# Mutating a minibinder against an HPt domain protein from Minwuia

Our target is an HPt domain-containing protein from Minwuia, or one domain of it: MTEHFDAAAFGALRQTLGDQMVEMLLGKYLVQMEEKIGLLRQGVEARDMAQVRQQAHDLTSSSGSVGLGAMRDKASECEFAVKEGREDAALERARELIALAPETAAAIREAFPGLP

We start from this minibinder of 64 residues: MKNREGLTPEEREEEDRIILRAFLHAIKQAIKKIEESDLSEEEKEKAKDYLFGVAENLLDILFN

This is the structural model for those sequences.
Amino acid sequence: MTEHFDAAAFGALRQTLGDQMVEMLLGKYLVQMEEKIGLLRQGVEARDMAQVRQQAHDLTSSSGSVGLGAMRDKASECEFAVKEGREDAALERARELIALAPETAAAIREAFPGLP
Amino acid sequence: MKNREGLTPEEREEEDRIILRAFLHAIKQAIKKIEESDLSEEEKEKAKDYLFGVAENLLDILFN
């Protein structure tokens, strides 16, 4: 069982911005996440570690900001593995991150069914 | 009947202004809450710094 939302961070976001704004943020996040995951997949296939690091970094920041703790944590593990020169570990974390993305998208749409 | 779901460029720009004003209002209220809290002045400054960092990231998501 994966807790996709960091309950404390996501709850604070909802209280600060209201559910309508949060829904809009998550809708835009989904589009951007899928674009970044596509680039990450290309990086994994090519073993392009700079691309893997860049997309993992960007996903850490965006996911953390909207309270998606599981995505943030996995992306951070991937980024750190690249920074430590652990190429095979980084690629494994990247594949896990890619697999997590559709689960995350499903959790977001379940929480906000009005999203496309 | 041509524009059922699309917004003109002008309509999108106005919608973005409304969204930005609502977002900034929410941030302003969060700052006010920090200032009215029982936190020390040092803790208040740290909380506001954190809030602005998060707000910058959220603006990138909203308008990027």

The site is a helical surface where the target's hydrophobic Leu13, Leu17, Met21, Met24 and Leu25 lie beside the more polar Lys28, Tyr29, Gln32, Ser62 and Ser65.

From the binder's first helix, Ile19 meets target Met21 and Met24, while Phe23 and Ala26 rest against Leu17. From its second, Asn57 hydrogen-bonds to target Ser65, and Leu58 contacts Leu13, Leu25 and Ser65. Binder Ile61 sits among target Leu25, Lys28, Tyr29 and Ser62, with a backbone hydrogen bond to Gln32. Binder Leu62 covers target Met21, Met24 and Leu25, with a backbone hydrogen bond to Lys28.

Every structure and outcome here is a computed prediction, untested by experiment. We compare each variant with the best design so far, which we call the template. Mutations always refer to the binder.

## I19V, F23V, L58I and I61L

With I19V, F23V, L58I and I61L, the variant ranks far lower, and no reliable complex is predicted. All four interface positions stay hydrophobic, but the valines have less reach and the other swaps move a branch point. Shape may therefore matter, though we cannot single out one mutation.

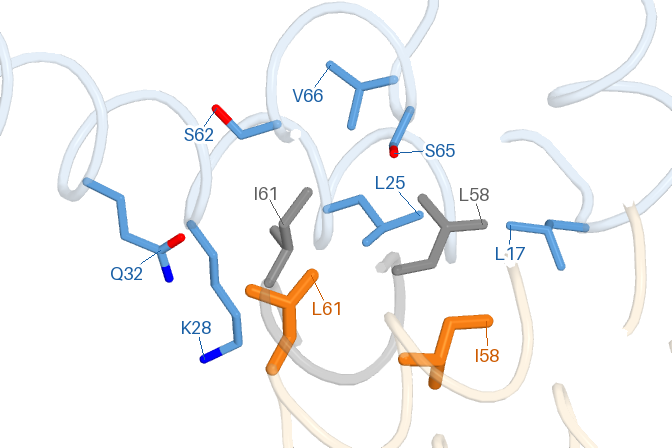
I61L and L58I, overlaid on the earlier pose near target Leu25, Lys28 and Ser65, with old side chains gray, new ones orange and target residues blue. Only one of the repeated predictions is pictured each time, with dashes for its possible hydrogen bonds; the discussion ignores those that don't recur across predictions.

## L58M

L58M alone is expected to hurt badly. Leucine lies against target Leu13, Leu25 and Ser65, whereas with methionine the binder has no dependable placement. Being hydrophobic and similar in size is apparently not enough here.

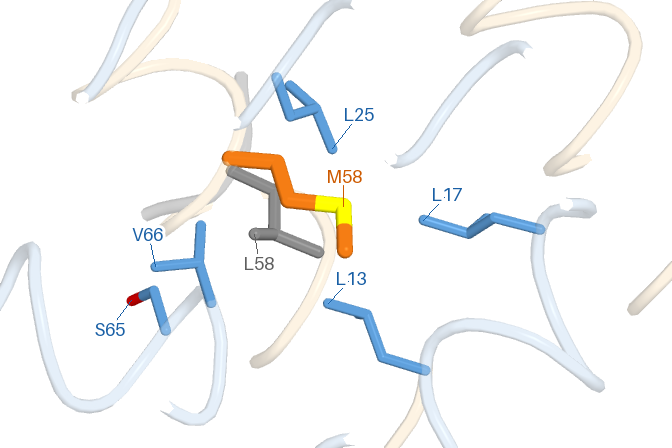
L58M beside target Leu13, Leu25 and Ser65.

## I19E, F23D, A26S and L58F

The predicted effect of I19E, F23D, A26S and L58F is strongly negative, and the pose becomes uncertain. The first helix now offers acids and a serine to target Leu17, Met21 and Met24. Burying charge there is probably costly, although the ring at binder position 58 could also contribute.

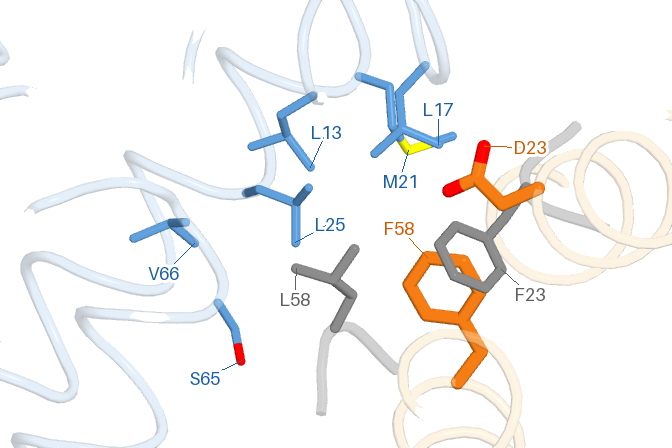
L58F and F23D, overlaid on the earlier pose near target Leu17, Met21 and Leu25.

## F23P and A30E

Pairing F23P with A30E ranks far lower, leaving no trustworthy complex. Proline removes the ring that meets target Leu17 and may distort the first helix. Glutamate, meanwhile, adds charge where alanine only grazes target Thr16.

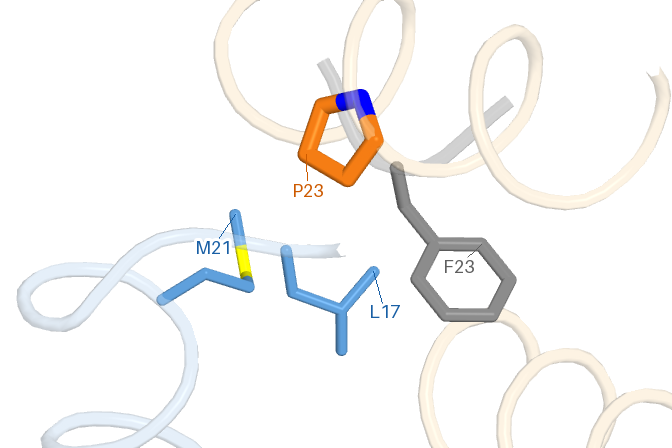
F23P beside target Leu17 and Met21.

## F23R and L62V

F23R and L62V together are expected to hurt greatly. The binder loses its defined position, perhaps because arginine brings charge to target Leu17, or because valine is too short to cover Met21, Met24 and Leu25.

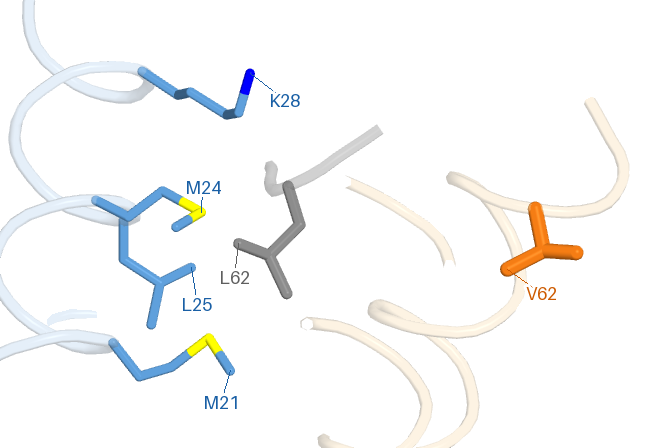
L62V, overlaid on the earlier pose near target Met21, Met24 and Leu25.

## I61V

For I61V, the predicted effect is large and negative. Valine is just one carbon smaller, yet the complex is no longer reliably modelled. We can infer that isoleucine's full reach matters among target Leu25, Lys28, Tyr29 and Ser62.

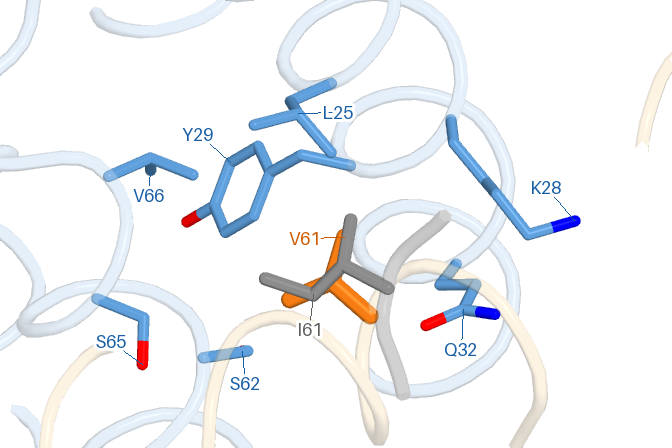
I61V among target Leu25, Lys28, Tyr29 and Ser62.

## L62F

The L62F variant ranks far lower, with no clear pose. The surface formed by target Met21, Met24 and Leu25 may accommodate leucine more readily than a broad, rigid ring.

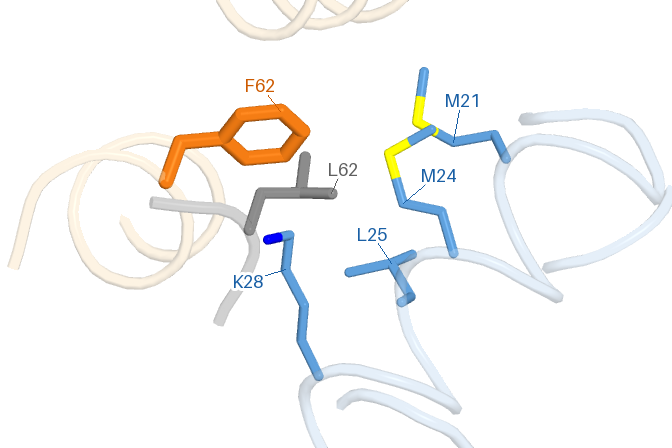
L62F, overlaid on the earlier pose near target Met21, Met24 and Leu25.

## A26K

A26K ranks higher and becomes the template. Like alanine, the lysine on the first helix contacts target Leu17, while binder Ile19 loses its contact with target Met21. Lysine's hydrocarbon stem could cover the leucine while its charged tip stays in water, but the contacts alone do not explain the gain.

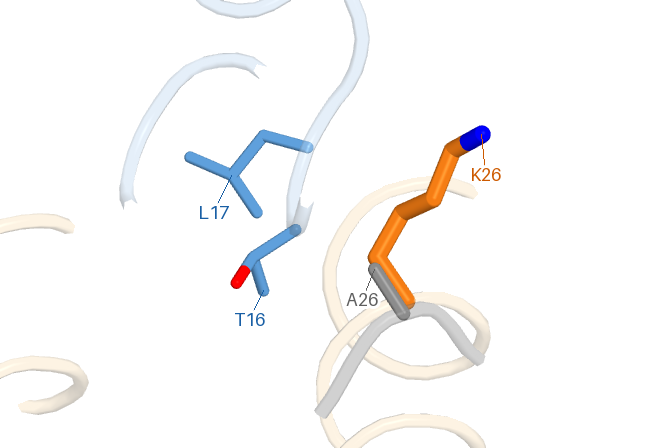
A26K beside target Thr16 and Leu17.

## R4S, I19E, F23L and N57L

Combining R4S, I19E, F23L and N57L is expected to hurt severely, and the placement becomes unreliable. Removing the loop arginine might ease repulsion from target Lys28. However, the variant also puts an acid by target Met24, removes the ring against Leu17 and gives up the side chain that hydrogen-bonds to Ser65.

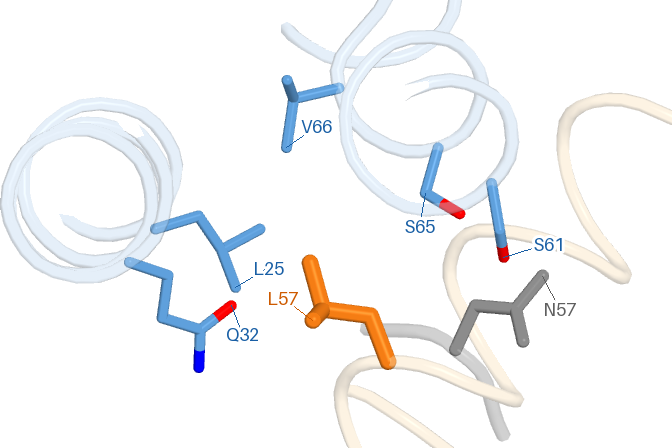
N57L near target Ser61 and Ser65.

## N64A

With N64A the ranking is about the same, so we keep the template. Asparagine and alanine both just brush target Gln32, suggesting that this terminal side chain contributes little.

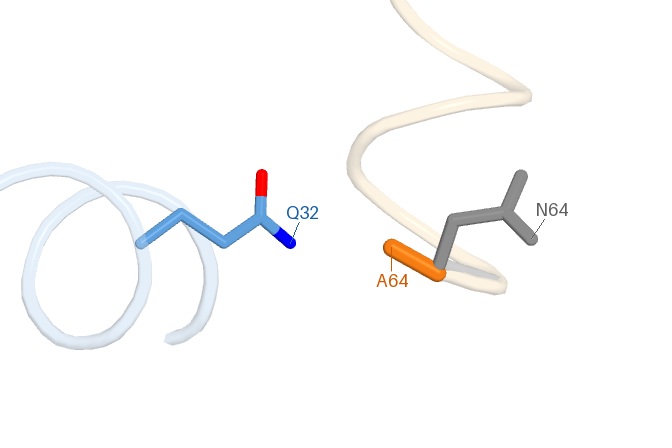
N64A near target Gln32.

## A30I and L62P

A30I with L62P has a strongly negative predicted effect, and no convincing complex emerges. Proline removes the leucine covering target Met21, Met24 and Leu25 and may disturb the end of the second helix. The bulkier isoleucine near target Thr16 could share the blame.

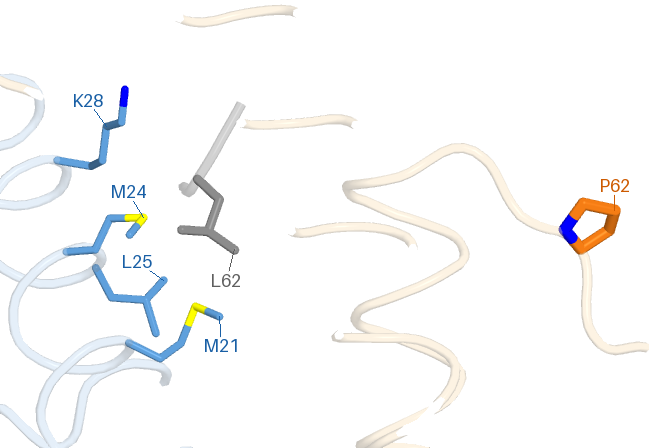
L62P, overlaid on the earlier pose near target Met21, Met24 and Leu25.

## L58Q

On its own, L58Q ranks far lower. A polar amide replaces the leucine against target Leu13, Leu25 and Ser65, and the pose becomes doubtful. In this template, glutamine seems unable to make up for the lost hydrophobic contact.

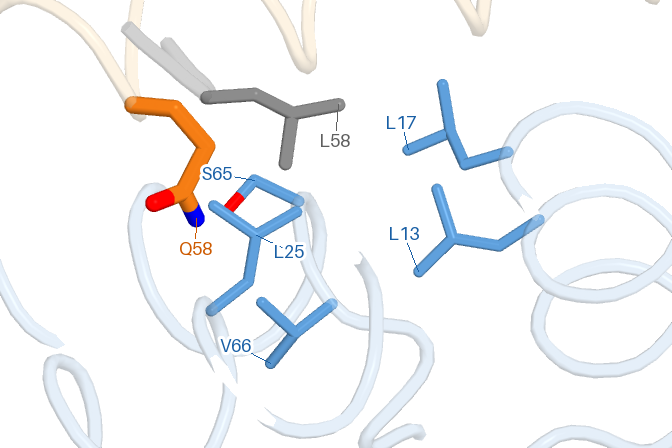
L58Q beside target Leu13, Leu25 and Ser65.

## I18R and L58H

I18R and L58H together are expected to help, and both enter the template. Histidine gives up target Leu13, keeps Leu25 and Ser65, and adds a hydrogen bond to the Ser65 backbone. Binder Asn57 trades its own hydrogen bond for packing against target Ser61 and Ser65. On the first helix, Arg18 skims target Met24, where isoleucine has no lasting contact.

A polar residue at binder position 58 may thus pay off when it finds a hydrogen-bond partner, although neither mutation is tested alone.

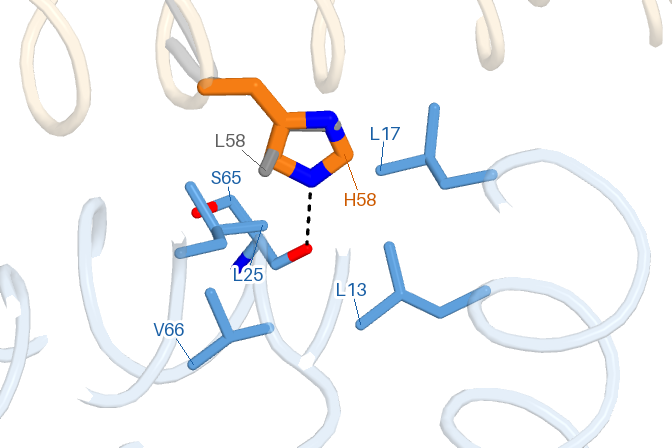
L58H beside target Leu13, Leu25 and Ser65.

## K26A and H58I

The variant carrying K26A and H58I ranks far lower and cannot be placed with confidence. It undoes the earlier favorable change beside target Leu17, and isoleucine's side chain cannot hydrogen-bond to target Ser65. Either loss could matter.

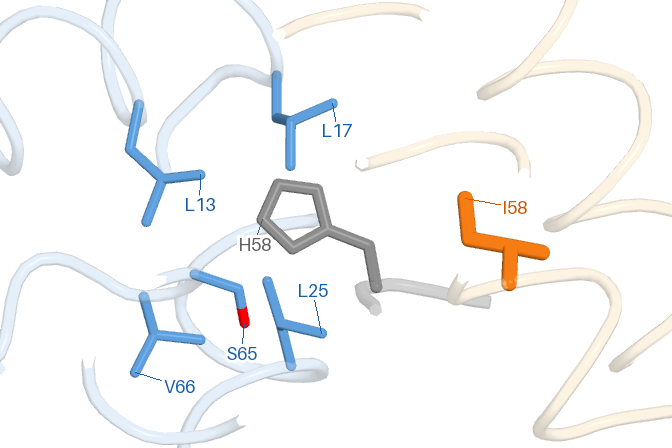
H58I, overlaid on the earlier pose near target Leu25 and Ser65.

## K26R, I27L, A30S and Y50W

For K26R, I27L, A30S and Y50W, the predicted effect is sharply negative, with no dependable pose. In the template, Lys26 lies against target Leu17, while the other positions make only glancing contact around target Ala9, Thr16 and Leu17. These fairly conservative swaps may alter the fit or the binder's own fold, but the cause is unresolved.

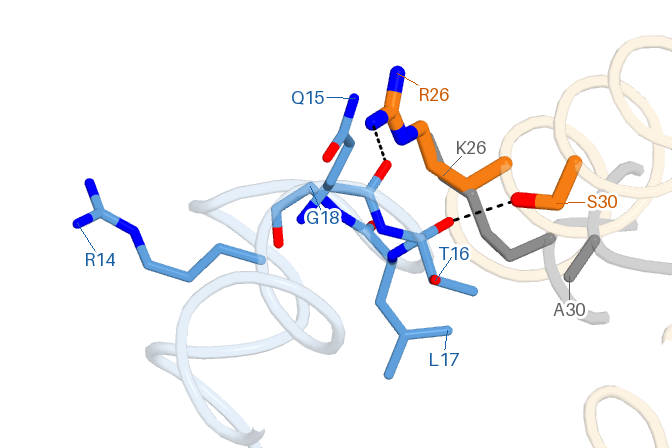
K26R and A30S near target Gln15, Thr16 and Leu17.

## D60E

D60E is predicted to be roughly neutral and is not carried forward. This second-helix position keeps its charge and its faint contact with target Gln32, so the extra length appears to add little.

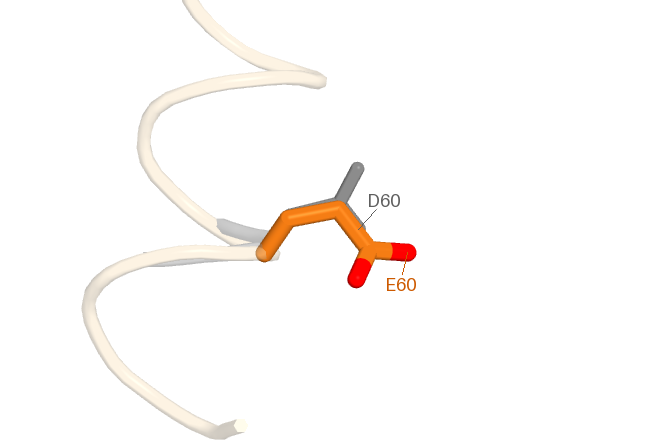
D60E, with no target residue close enough to draw.

## E45K, V54Q, N57V and H58Q

Together, E45K, V54Q, N57V and H58Q rank higher, and the template takes all four second-helix mutations. Gln54 keeps valine's contact with target Ser65 and adds a hydrogen bond to the backbone of target Gly64. Gln58, like histidine, lies against target Leu25 and Ser65 and bonds to the latter's backbone. Val57 retains target Ser65 but loses Ser61, and Lys45, like the glutamate before it, has no regular target partner. Elsewhere, binder Phe23 gains target Met21.

The added hydrogen bond is a plausible contributor, though it is not isolated. Recall that L58Q alone ranks far lower in an earlier template: glutamine's value here seems to depend on the rest of the binder.

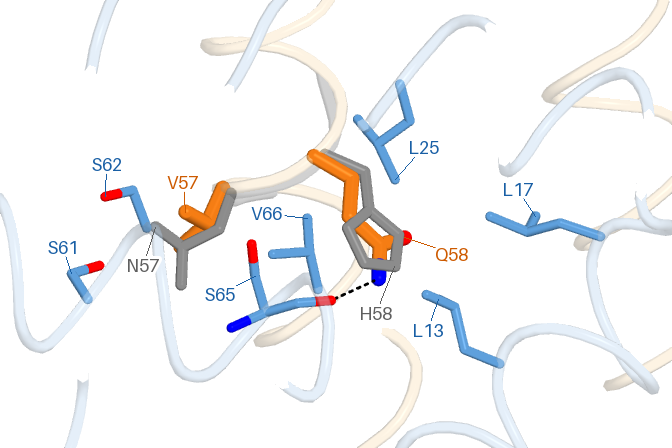
H58Q and N57V near target Leu25, Ser61 and Ser65.

## K32E and E56K

The charge reversals K32E and E56K are expected to hurt greatly. These positions, one on each helix, make no consistent contact with the target before or after, so contacts do not explain the result. Altered electrostatics within the binder is one possibility.

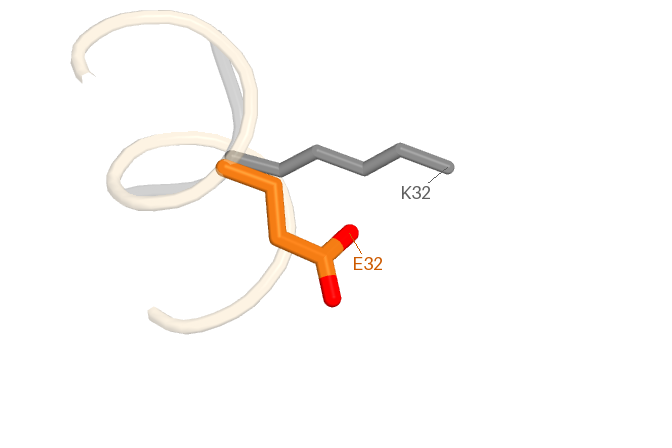
K32E, with the old binder overlaid on the new pose and no target residue close enough to draw.

## E5W, R18F, L51P and D60E

With E5W, R18F, L51P and D60E, the variant ranks far lower and lacks a reliable pose. In the template, Glu5 in the loop, Leu51 and Asp60 only graze target Lys28, Thr16 and Gln32, respectively, and binder Arg18 no longer has a steady contact. Proline within the second helix is the likeliest culprit, though the new aromatic residues may also matter.

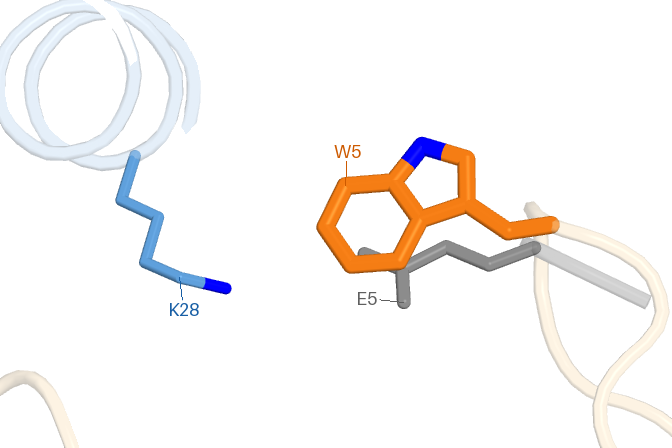
E5W, overlaid on the earlier pose near target Lys28.

## What this target wants

The best design carries I18R, A26K, E45K, V54Q, N57V and L58Q. It ranks far higher than the start, and its interface is predicted with confidence.

Here is its sequence: MKNREGLTPEEREEEDRRILRAFLHKIKQAIKKIEESDLSEEEKKKAKDYLFGQAEVQLDILFN

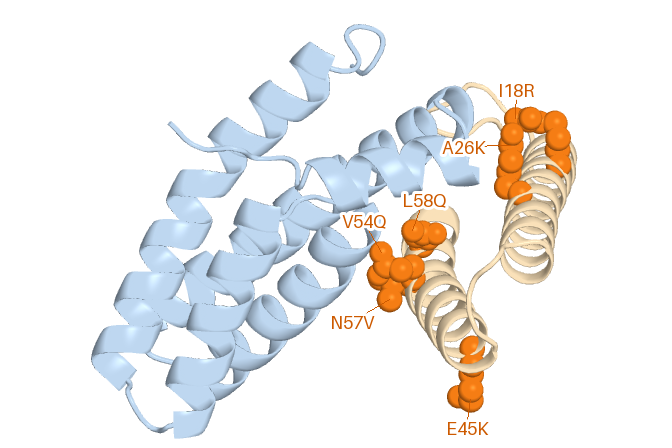
The whole final complex, with the target pale blue, the binder pale orange and side chains that differ from the start as orange spheres.

The predictions favor a closely fitted hydrophobic center. Binder Ile61 sits among target Leu25, Lys28, Tyr29 and Ser62, and binder Leu62 covers target Met21, Met24 and Leu25. Even valine at 61 or phenylalanine at 62 is expected to hurt badly.

On the binder's first helix, they favor lysine over alanine at 26, against target Leu17. Hydrophobic Ile19 and Phe23 complete the cover of target Leu17, Met21 and Met24, though these two are only ever changed alongside other positions.

Around target Gly64 and Ser65, they favor side chains that hydrogen-bond to the backbone, here binder Gln54 and Gln58, with Val57 alongside. Histidine or glutamine can serve at 58, but each appears in a higher-ranking variant only with other mutations.

The predictions argue against reshaping the hydrophobic center and, less directly, against prolines in the helices and acids facing the hydrophobic patch. They also caution against treating charges outside the interface as free to change. Binder Arg4 and Arg12 remain near the like-charged target Lys28, and whether relieving that alone would help is untested.